User: The target is peptidylprolyl isomerase.

Target sequence: MRCFTWLSAMALFSATTLAGSLTGLDIKVTHQIPISKCPTKALAGDLVDVHYVGKLRDTEAKFDSSYDRGTPITFKLGSGQVIEGWDKGLVGMCIGEKRTIQIPSSMAYGARGIPGVIPENADLVFDVQLVNIK

Starting minibinder: QENIIKEFLKVLSILRKNKLISEKEYKEYYEFFIDEVIKGRERILGIQILLNHYKKILKEKMQ

Predicted complex (target, then binder):
Amino acid sequence: MRCFTWLSAMALFSATTLAGSLTGLDIKVTHQIPISKCPTKALAGDLVDVHYVGKLRDTEAKFDSSYDRGTPITFKLGSGQVIEGWDKGLVGMCIGEKRTIQIPSSMAYGARGIPGVIPENADLVFDVQLVNIK
Amino acid sequence: QENIIKEFLKVLSILRKNKLISEKEYKEYYEFFIDEVIKGRERILGIQILLNHYKKILKEKMQ
């Protein structure tokens, strides 16, 4: 009876290891804005201001934060000025809304990463807040 | 944002001129910049991330 507990534990570790690989974009709303307070949602083509905290998914190490600079990043949503995970993951946000998005490396910086900052094939987690739509 | 691109190039130049990064590192960082700005439709998020990293390096090495 005790000999097969190790095989079950090995199978659980294998499943956990495979479950650690992110296969698609995961979007969680962490601060919801009531529909009555959201007259306009962010759409592709909009110029948006976004605050963020970026972390490596595997280690939870923070690599950047716009809050440390005190200024959001401004970009045209859906235009390719940011990684695909942002261009797809921020669509539909209300001003003031917060999301946590988990982004597979294929929708982020892929095999290249960012030298010295983001390793190759890194899945990322971003906490984002839509600050404004201009 | 044009100011982020200008600031990145300025900081990279300072790091190189003061030998705070190797020529190999300079080439690697400059090639990333080229890919994100010229080939990649001005991908400003990656440039901002790398710029923040460089500012930390510059602050540490110049103190």
């Amino acid at each position: 009876m005790r000999c097969f507990t190790w095989l079950s534990a090995m199978a659980l570790f294998s499943a956990t290891t495979l479950a650690g690989s992110l296969t698609g974009l995961d979007i969680k709303v962490t601060h919801q804005i009531p529909i009555s307070k959201c007259p306009t949602k962010a759409l592709a083509g909009d110029l948006v201001d976004v605050h963020y905290v970026g972390k490596l998914r595997d280690t939870e190490a923070k690599f950047d934060s716009s809050y440390d600079r005190g200024t959001p990043i401004t970009f045209k949503l859906g235009s390719g000025q940011v990684i695909e995970g942002w261009d797809k993951g921020l669509v539909g946000m209300c001003i003031g809304e917060k999301r946590t998005i988990q982004i597979p490396s294929s929708m982020a910086y892929g095999a290249r990463g960012i030298p010295g900052v983001i390793p190759e094939n890194a899945d990322l987690v971003f906490d984002v807040q839509l600050v404004n739509i201009k | 944002q044009e100011n982020i691109i200008k600031e990145f190039l300025k900081v990279l130049s300072i790091l190189r001129k003061n030998k705070l990064i190797s020529e190999k590192e300079y080439k690697e960082y400059y090639e990333f910049f080229i890919d994100e700005v010229i080939k990649g439709r001005e991908r400003i998020l990656g440039i901002q991330i790398l710029l923040n990293h460089y500012k930390k390096i510059l602050k540490e090495k110049m103190q």

Reply: All structures and binding outcomes here are computational predictions, and none has been measured.

User: Round one is Leu45→Ile + Gly46→Trp, in the binder's third helix. Leu45 nestles among target Tyr52, Ile73, Val82, Ile83 and Trp86, while the Gly46 backbone hydrogen-bonds to target Tyr109. What happens?

Reply: It ranks worse, so the starting design remains the reference, the best so far. The binder cannot be placed reliably, leaving its new contacts unknown. Isoleucine's branching may fit the pocket poorly, or tryptophan may need more room than glycine leaves.

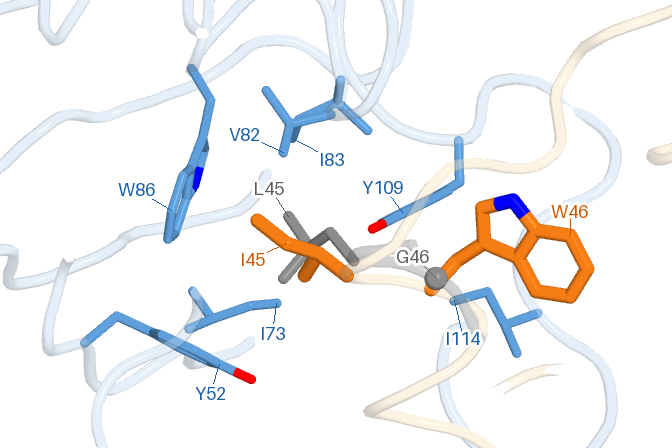
Leu45→Ile + Gly46→Trp, with old side chains in gray, new ones in orange, and target residues including Tyr52, Trp86 and Tyr109 in blue. Throughout, dashed lines are the polar contacts of just the one model drawn; some don't hold up in repeat predictions, and the text doesn't count them.

User: What about Ile44→Phe + Gly46→Arg? Ile44, in the same helix, touches target Ile73 and Phe75 and forms a backbone-to-backbone hydrogen bond with Gln81. Gly46 has its bond to target Tyr109.

Reply: This pair ranks worse and is dropped. Again there is no trustworthy binding arrangement to inspect. Both mutations add bulk beside binder Leu45, which could keep it from settling into its pocket.

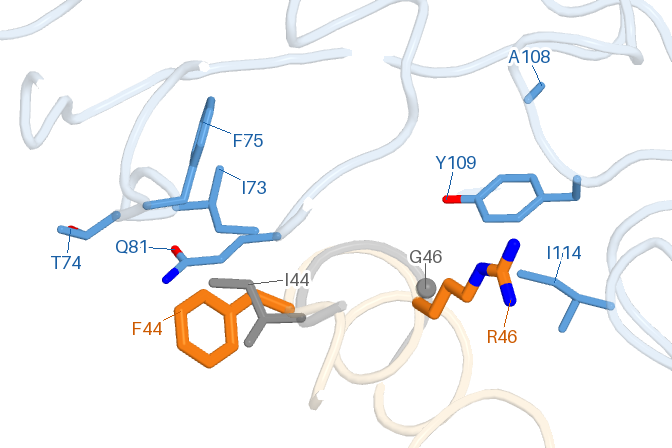
Ile44→Phe + Gly46→Arg with target Ile73, Phe75, Gln81 and Tyr109.

User: Next is Arg43→Gln + Asn52→Asp. Arg43, in the loop before the third helix, rests against target Gln81. Asn52, within that helix, touches and hydrogen-bonds to target Asp64.

Reply: The design ranks better and becomes the reference. Gln43 hydrogen-bonds to the backbone of target Gly80 and touches Val82. Asp52 forms a salt bridge with target Arg69, which may offset sitting against the similarly negative Asp64. Either new polar interaction could account for the gain.

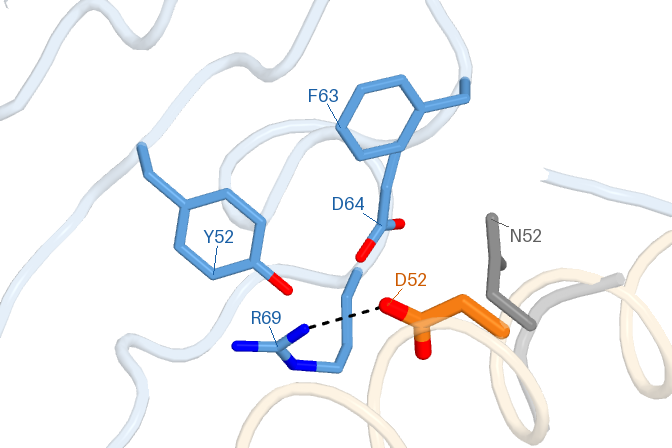
Asn52→Asp beside target Asp64 and Arg69.

User: How does Arg41→Gln + Gln48→Trp fare? Loop residue Arg41 hydrogen-bonds to the backbone of target Ser79 and touches Gly80. Gln48, in the third helix, lies against target Arg69 and Ile73.

Reply: It ranks about the same, and the reference stays. Gln41 only grazes target Gln81, while Trp48 keeps glutamine's partners. The large ring may add little, or a gain there may cancel a loss in the loop.

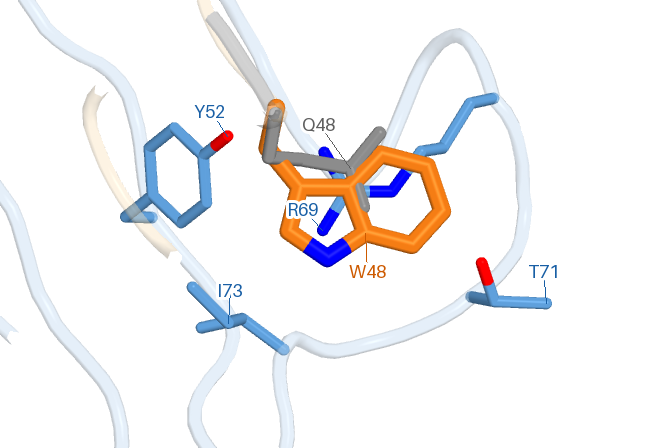
Gln48→Trp beside target Arg69 and Ile73.

User: And Ile44→Val + Tyr54→Met, both in the third helix? Ile44 now touches target Ile73 and Gln81 and retains its backbone bond. Tyr54 has no consistent target contact.

Reply: This ranks far better, and both mutations carry forward. Val44 keeps the same partners and bond, and Met54 also stays off the interface. Elsewhere, binder Tyr29 regains contact with target Pro115, and binder Ile49 trades target Tyr109 for Val117. The helix may seat differently, but the contacts do not clearly explain so large a gain or show which mutation supplies it.

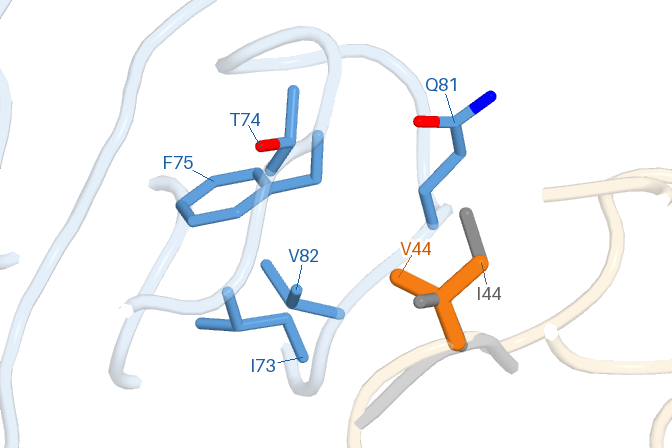
Ile44→Val with target Ile73, Phe75 and Gln81.

User: What does Glu28→Ala + Arg41→Pro do? Glu28, in the second helix, touches target Pro115. Arg41 now just brushes target Ser79, Gly80 and Gln81.

Reply: It ranks better, giving a new reference. Ala28 still touches target Pro115, and Pro41 settles against target Gly80. Proline may stiffen the loop, while alanine favors a helix and removes a charge beside a nonpolar ring. Their contributions cannot be separated.

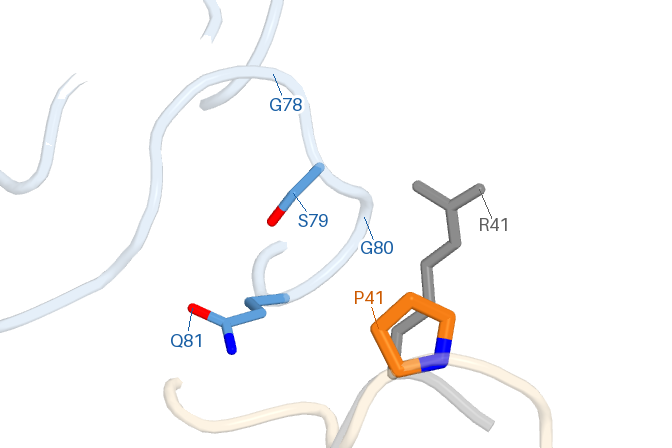
Arg41→Pro near target Ser79, Gly80 and Gln81.

User: Consider Val44→Gln + Leu45→Ala. Val44 touches target Ile73 and bonds to the Gln81 backbone. Leu45 fills the target pocket lined by Tyr52 and Trp86.

Reply: The result ranks far worse and is set aside. Gln44 loses the backbone bond and only skims target Gln81, while Ala45 scarcely reaches target Gln81 and Tyr109. Emptying the hydrophobic pocket is a likely cost, though the lost bond may matter too.

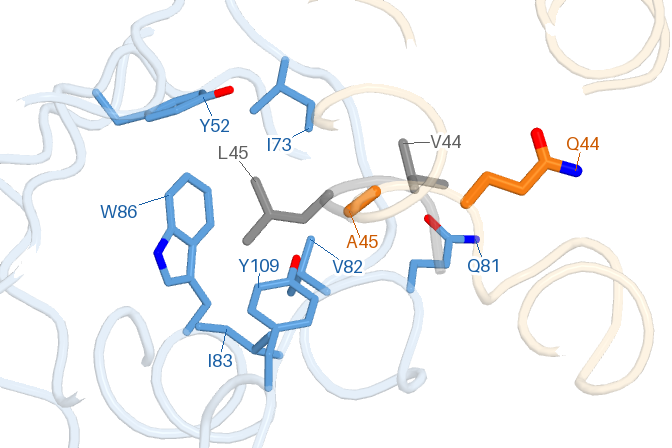
Val44→Gln + Leu45→Ala with target Tyr52, Gln81, Trp86 and Tyr109.

User: What about Ala28→Phe + Gln43→Leu? Ala28 meets target Pro115, and Gln43 bonds to the target's Gly80 backbone while touching Gln81.

Reply: That ranks far worse, so the reference holds. Phe28 still meets target Pro115 and Leu43 still touches target Gln81, but leucine's side chain cannot hydrogen-bond. Losing the link to target Gly80 is a plausible cause, although the bulkier Phe28 could contribute.

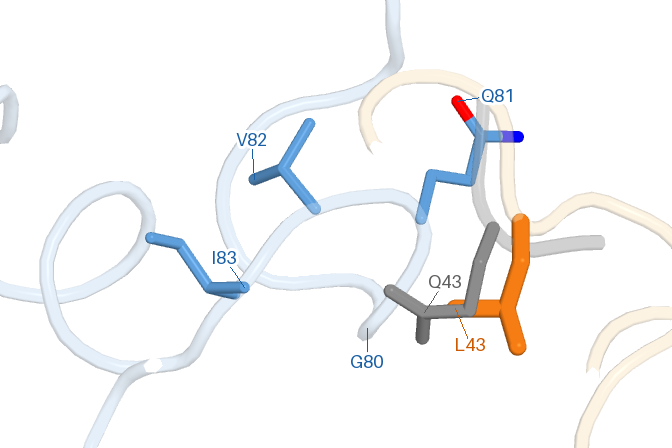
Gln43→Leu beside target Gly80, Gln81 and Val82.

User: Next comes Pro41→Leu + Gln43→His + Gly46→Met. Pro41 rests on target Gly80, Gln43 bonds to that residue's backbone, and Gly46 bonds to target Tyr109.

Reply: Together they rank far worse, and none is kept. Leu41 has no lasting contact, and His43 only grazes target Gly80 and Gln81. Met46 touches target Tyr109 and Ile114 but lacks glycine's hydrogen bond. The added nonpolar contact apparently cannot replace the close polar fit.

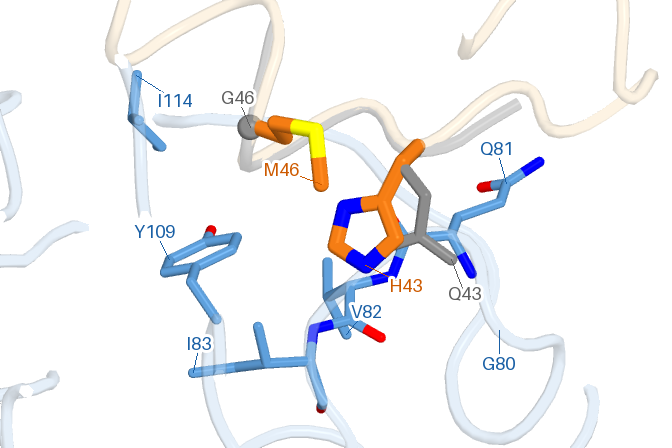
Gln43→His + Gly46→Met with target Gly80, Gln81, Tyr109 and Ile114.

User: How about Val44→Phe + Gln48→Phe? Val44 contacts target Ile73 and Gln81, and Gln48 contacts target Arg69 and Ile73.

Reply: This round ranks worse, leaving the reference unchanged. Phe44 keeps the backbone bond to target Gln81 but loses Ile73, while Phe48 retains glutamine's partners. Both designs carrying Phe44 rank worse, which suggests a ring fits poorly there, though neither tests it alone.

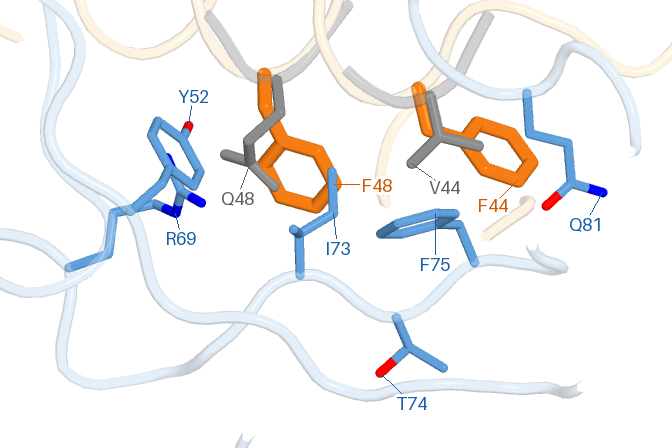
Val44→Phe + Gln48→Phe with target Arg69, Ile73 and Gln81.

User: What follows from Pro41→Tyr + Asp52→Tyr? Pro41 touches target Gly80. Asp52 sits against target Asp64 and pairs with Arg69.

Reply: The design ranks far worse and is discarded. Tyr41 makes no stable contact. Tyr52 touches target Phe63, Asp64 and Asp68, hydrogen-bonding to Asp68, but the Arg69 salt bridge is gone, as is one between binder Asp35 and target Arg112. The lost charge pairs and loop contact probably outweigh what tyrosine adds.

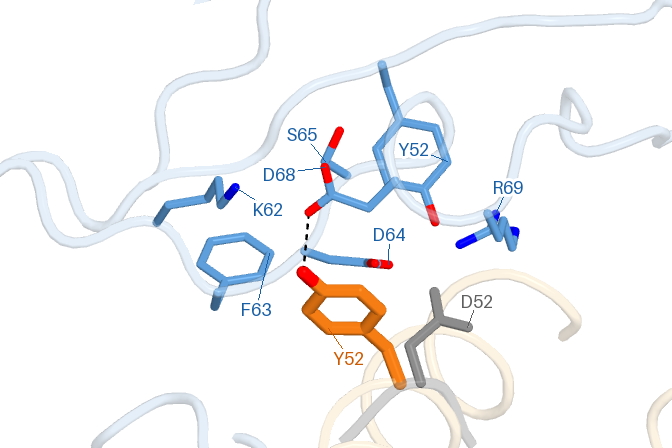
Asp52→Tyr among target Phe63, Asp64, Asp68 and Arg69.

User: And Lys39→Arg + Leu45→Tyr? Loop residue Lys39 has no regular target partner, while Leu45 occupies the hydrophobic pocket.

Reply: It ranks far worse, and the reference stands. Tyr45 hydrogen-bonds to target Tyr52 and Asp64 but loses Val82, Ile83 and Trp86. Binder Val44 and Gly46 both lose their backbone bonds, suggesting that the larger, more polar ring displaces this segment. Arg39 also brings positive charge near target Arg112.

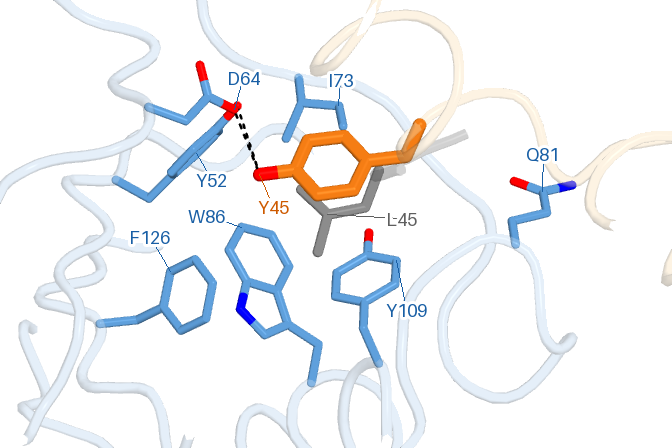
Leu45→Tyr with target Tyr52, Asp64, Ile73 and Trp86.

User: What about Ser22→Thr + Ile38→Ser + Glu42→Val? Ser22, in a loop, and Ile38, in the second helix, lack persistent target contacts. Loop residue Glu42 brushes target Gln81.

Reply: This combination ranks better and takes over as the reference. Thr22 and Ser38 stay off the interface, and Val42 still only brushes target Gln81. The contacts do not explain the improvement, which might arise from the binder's own shape or charge.

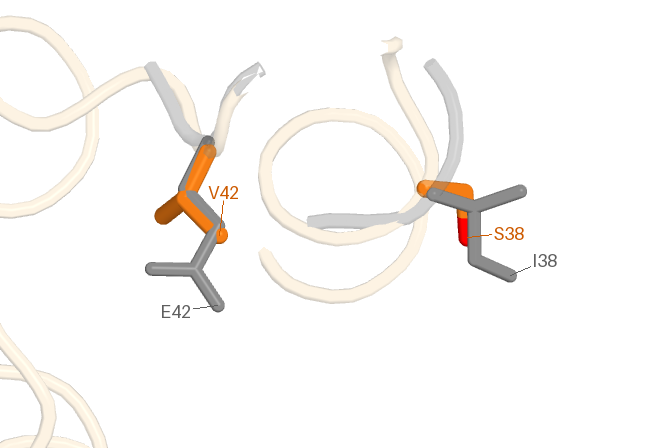
Ile38→Ser + Glu42→Val, with no target residue near enough to draw.

User: How does Lys39→Tyr + Pro41→Glu compare? Lys39 now lies near the similarly positive target Arg112, and Pro41 touches target Gly80 and Gln81.

Reply: The ranking is essentially unchanged, so neither is adopted. Tyr39 removes the like-charge pairing without finding a partner. Glu41 keeps proline's contacts and adds a hydrogen bond to target Gln81, so proline seems replaceable here.

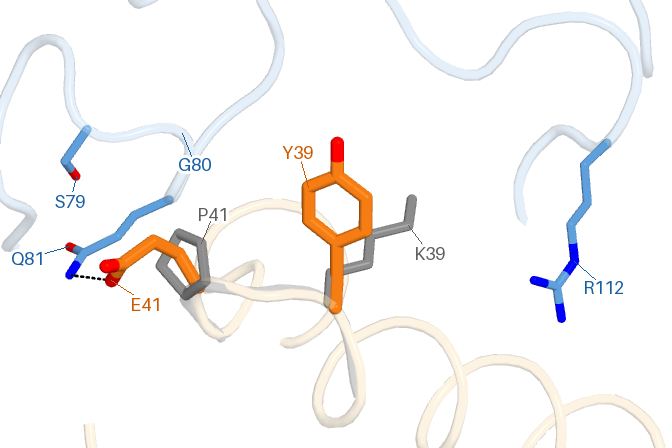
Lys39→Tyr + Pro41→Glu with target Gly80, Gln81 and Arg112.

User: Next is Glu36→Trp + Leu50→Phe. Glu36, in the second helix, forms a salt bridge with target Arg112. Leu50, in the third, touches target Ile114.

Reply: The pair ranks worse and is not retained. Trp36 lies against target Tyr109 and Ile114, and Phe50 against target Ile114 and Pro115. The salt bridge disappears, and binder Ala28 loses target Pro115. Two large rings may crowd this target loop.

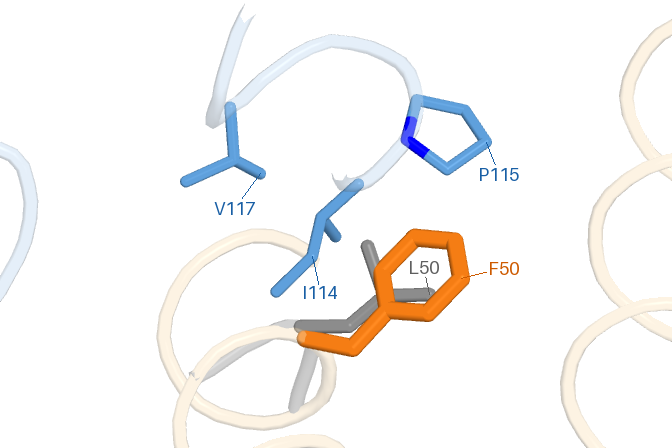
Leu50→Phe near target Ile114, Pro115 and Val117.

User: What about Gln1→Lys + Phe32→Arg + Glu36→Leu? Gln1, at the binder's N-terminus, hydrogen-bonds to target Gln81. Phe32, in the second helix, covers target Arg112, Ile114 and Pro115, and Glu36 pairs with that arginine.

Reply: It ranks about level with the reference, which stays. Lys1 only skims target Gln81, and Leu36 hardly reaches target Ile114. Arg32 keeps phenylalanine's partners and hydrogen-bonds to the target's Gly113 backbone, perhaps compensating for its like charge near Arg112. The Glu36 salt bridge appears dispensable in this combination.

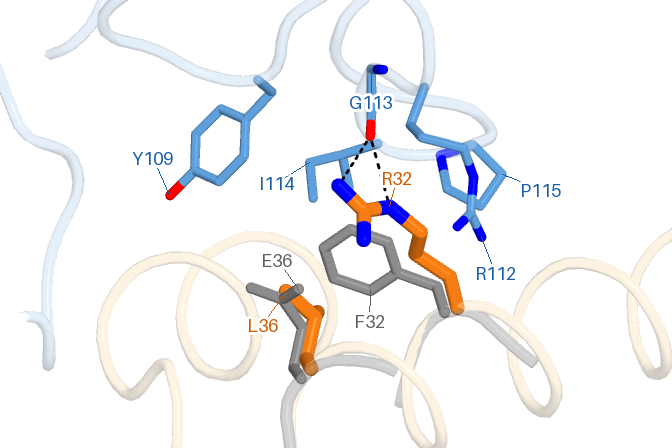
Phe32→Arg + Glu36→Leu with target Arg112, Gly113, Ile114 and Pro115.

User: Which design is best overall?

Reply: The reference from round thirteen: QENIIKEFLKVLSILRKNKLITEKEYKAYYEFFIDEVSKGPVQVLGIQILLDHMKKILKEKMQ

It carries Ser22→Thr + Glu28→Ala + Ile38→Ser + Arg41→Pro + Glu42→Val + Arg43→Gln + Ile44→Val + Asn52→Asp + Tyr54→Met. It ranks far better than the start, and its interface is predicted with confidence.

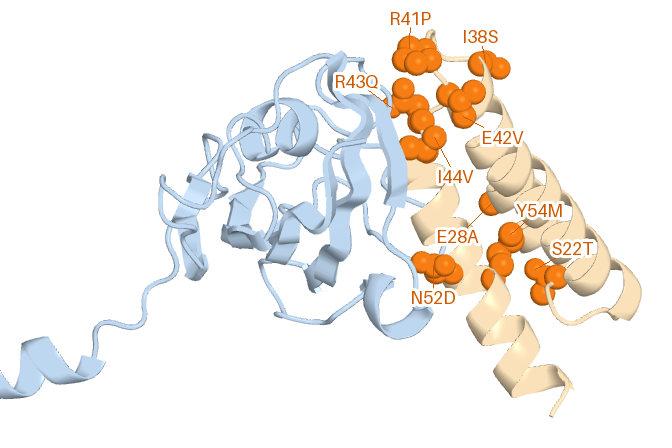
The final complex, with the target in pale blue, the binder in pale orange and side chains that differ from the start as orange spheres.

User: What does this target want from a binder?

Reply: Since mutations always come in groups, single-position preferences are inferences. The predictions favor leucine at binder position 45, filling the target pocket of Tyr52, Ile73, Val82, Ile83 and Trp86. On either side, they favor a compact Val44 and Gly46, whose backbones bond to target Gln81 and Tyr109 respectively.

Around that core, they favor a hydrogen-bonding glutamine at 43 for the target's Gly80 backbone and an acidic side chain at 52 for target Arg69. Binder Ala28, Tyr29, Phe32, Ile49, Leu50 and His53 cover the target loop from Arg112 to Val117, largely through nonpolar contact, although position 32 can accommodate arginine.

The predictions argue against shrinking, rebranching or enlarging Leu45, adding a large side chain at 46, placing phenylalanine or glutamine at 44, giving up the polar links at 43 and 52, or putting large rings at 36 and 50 together.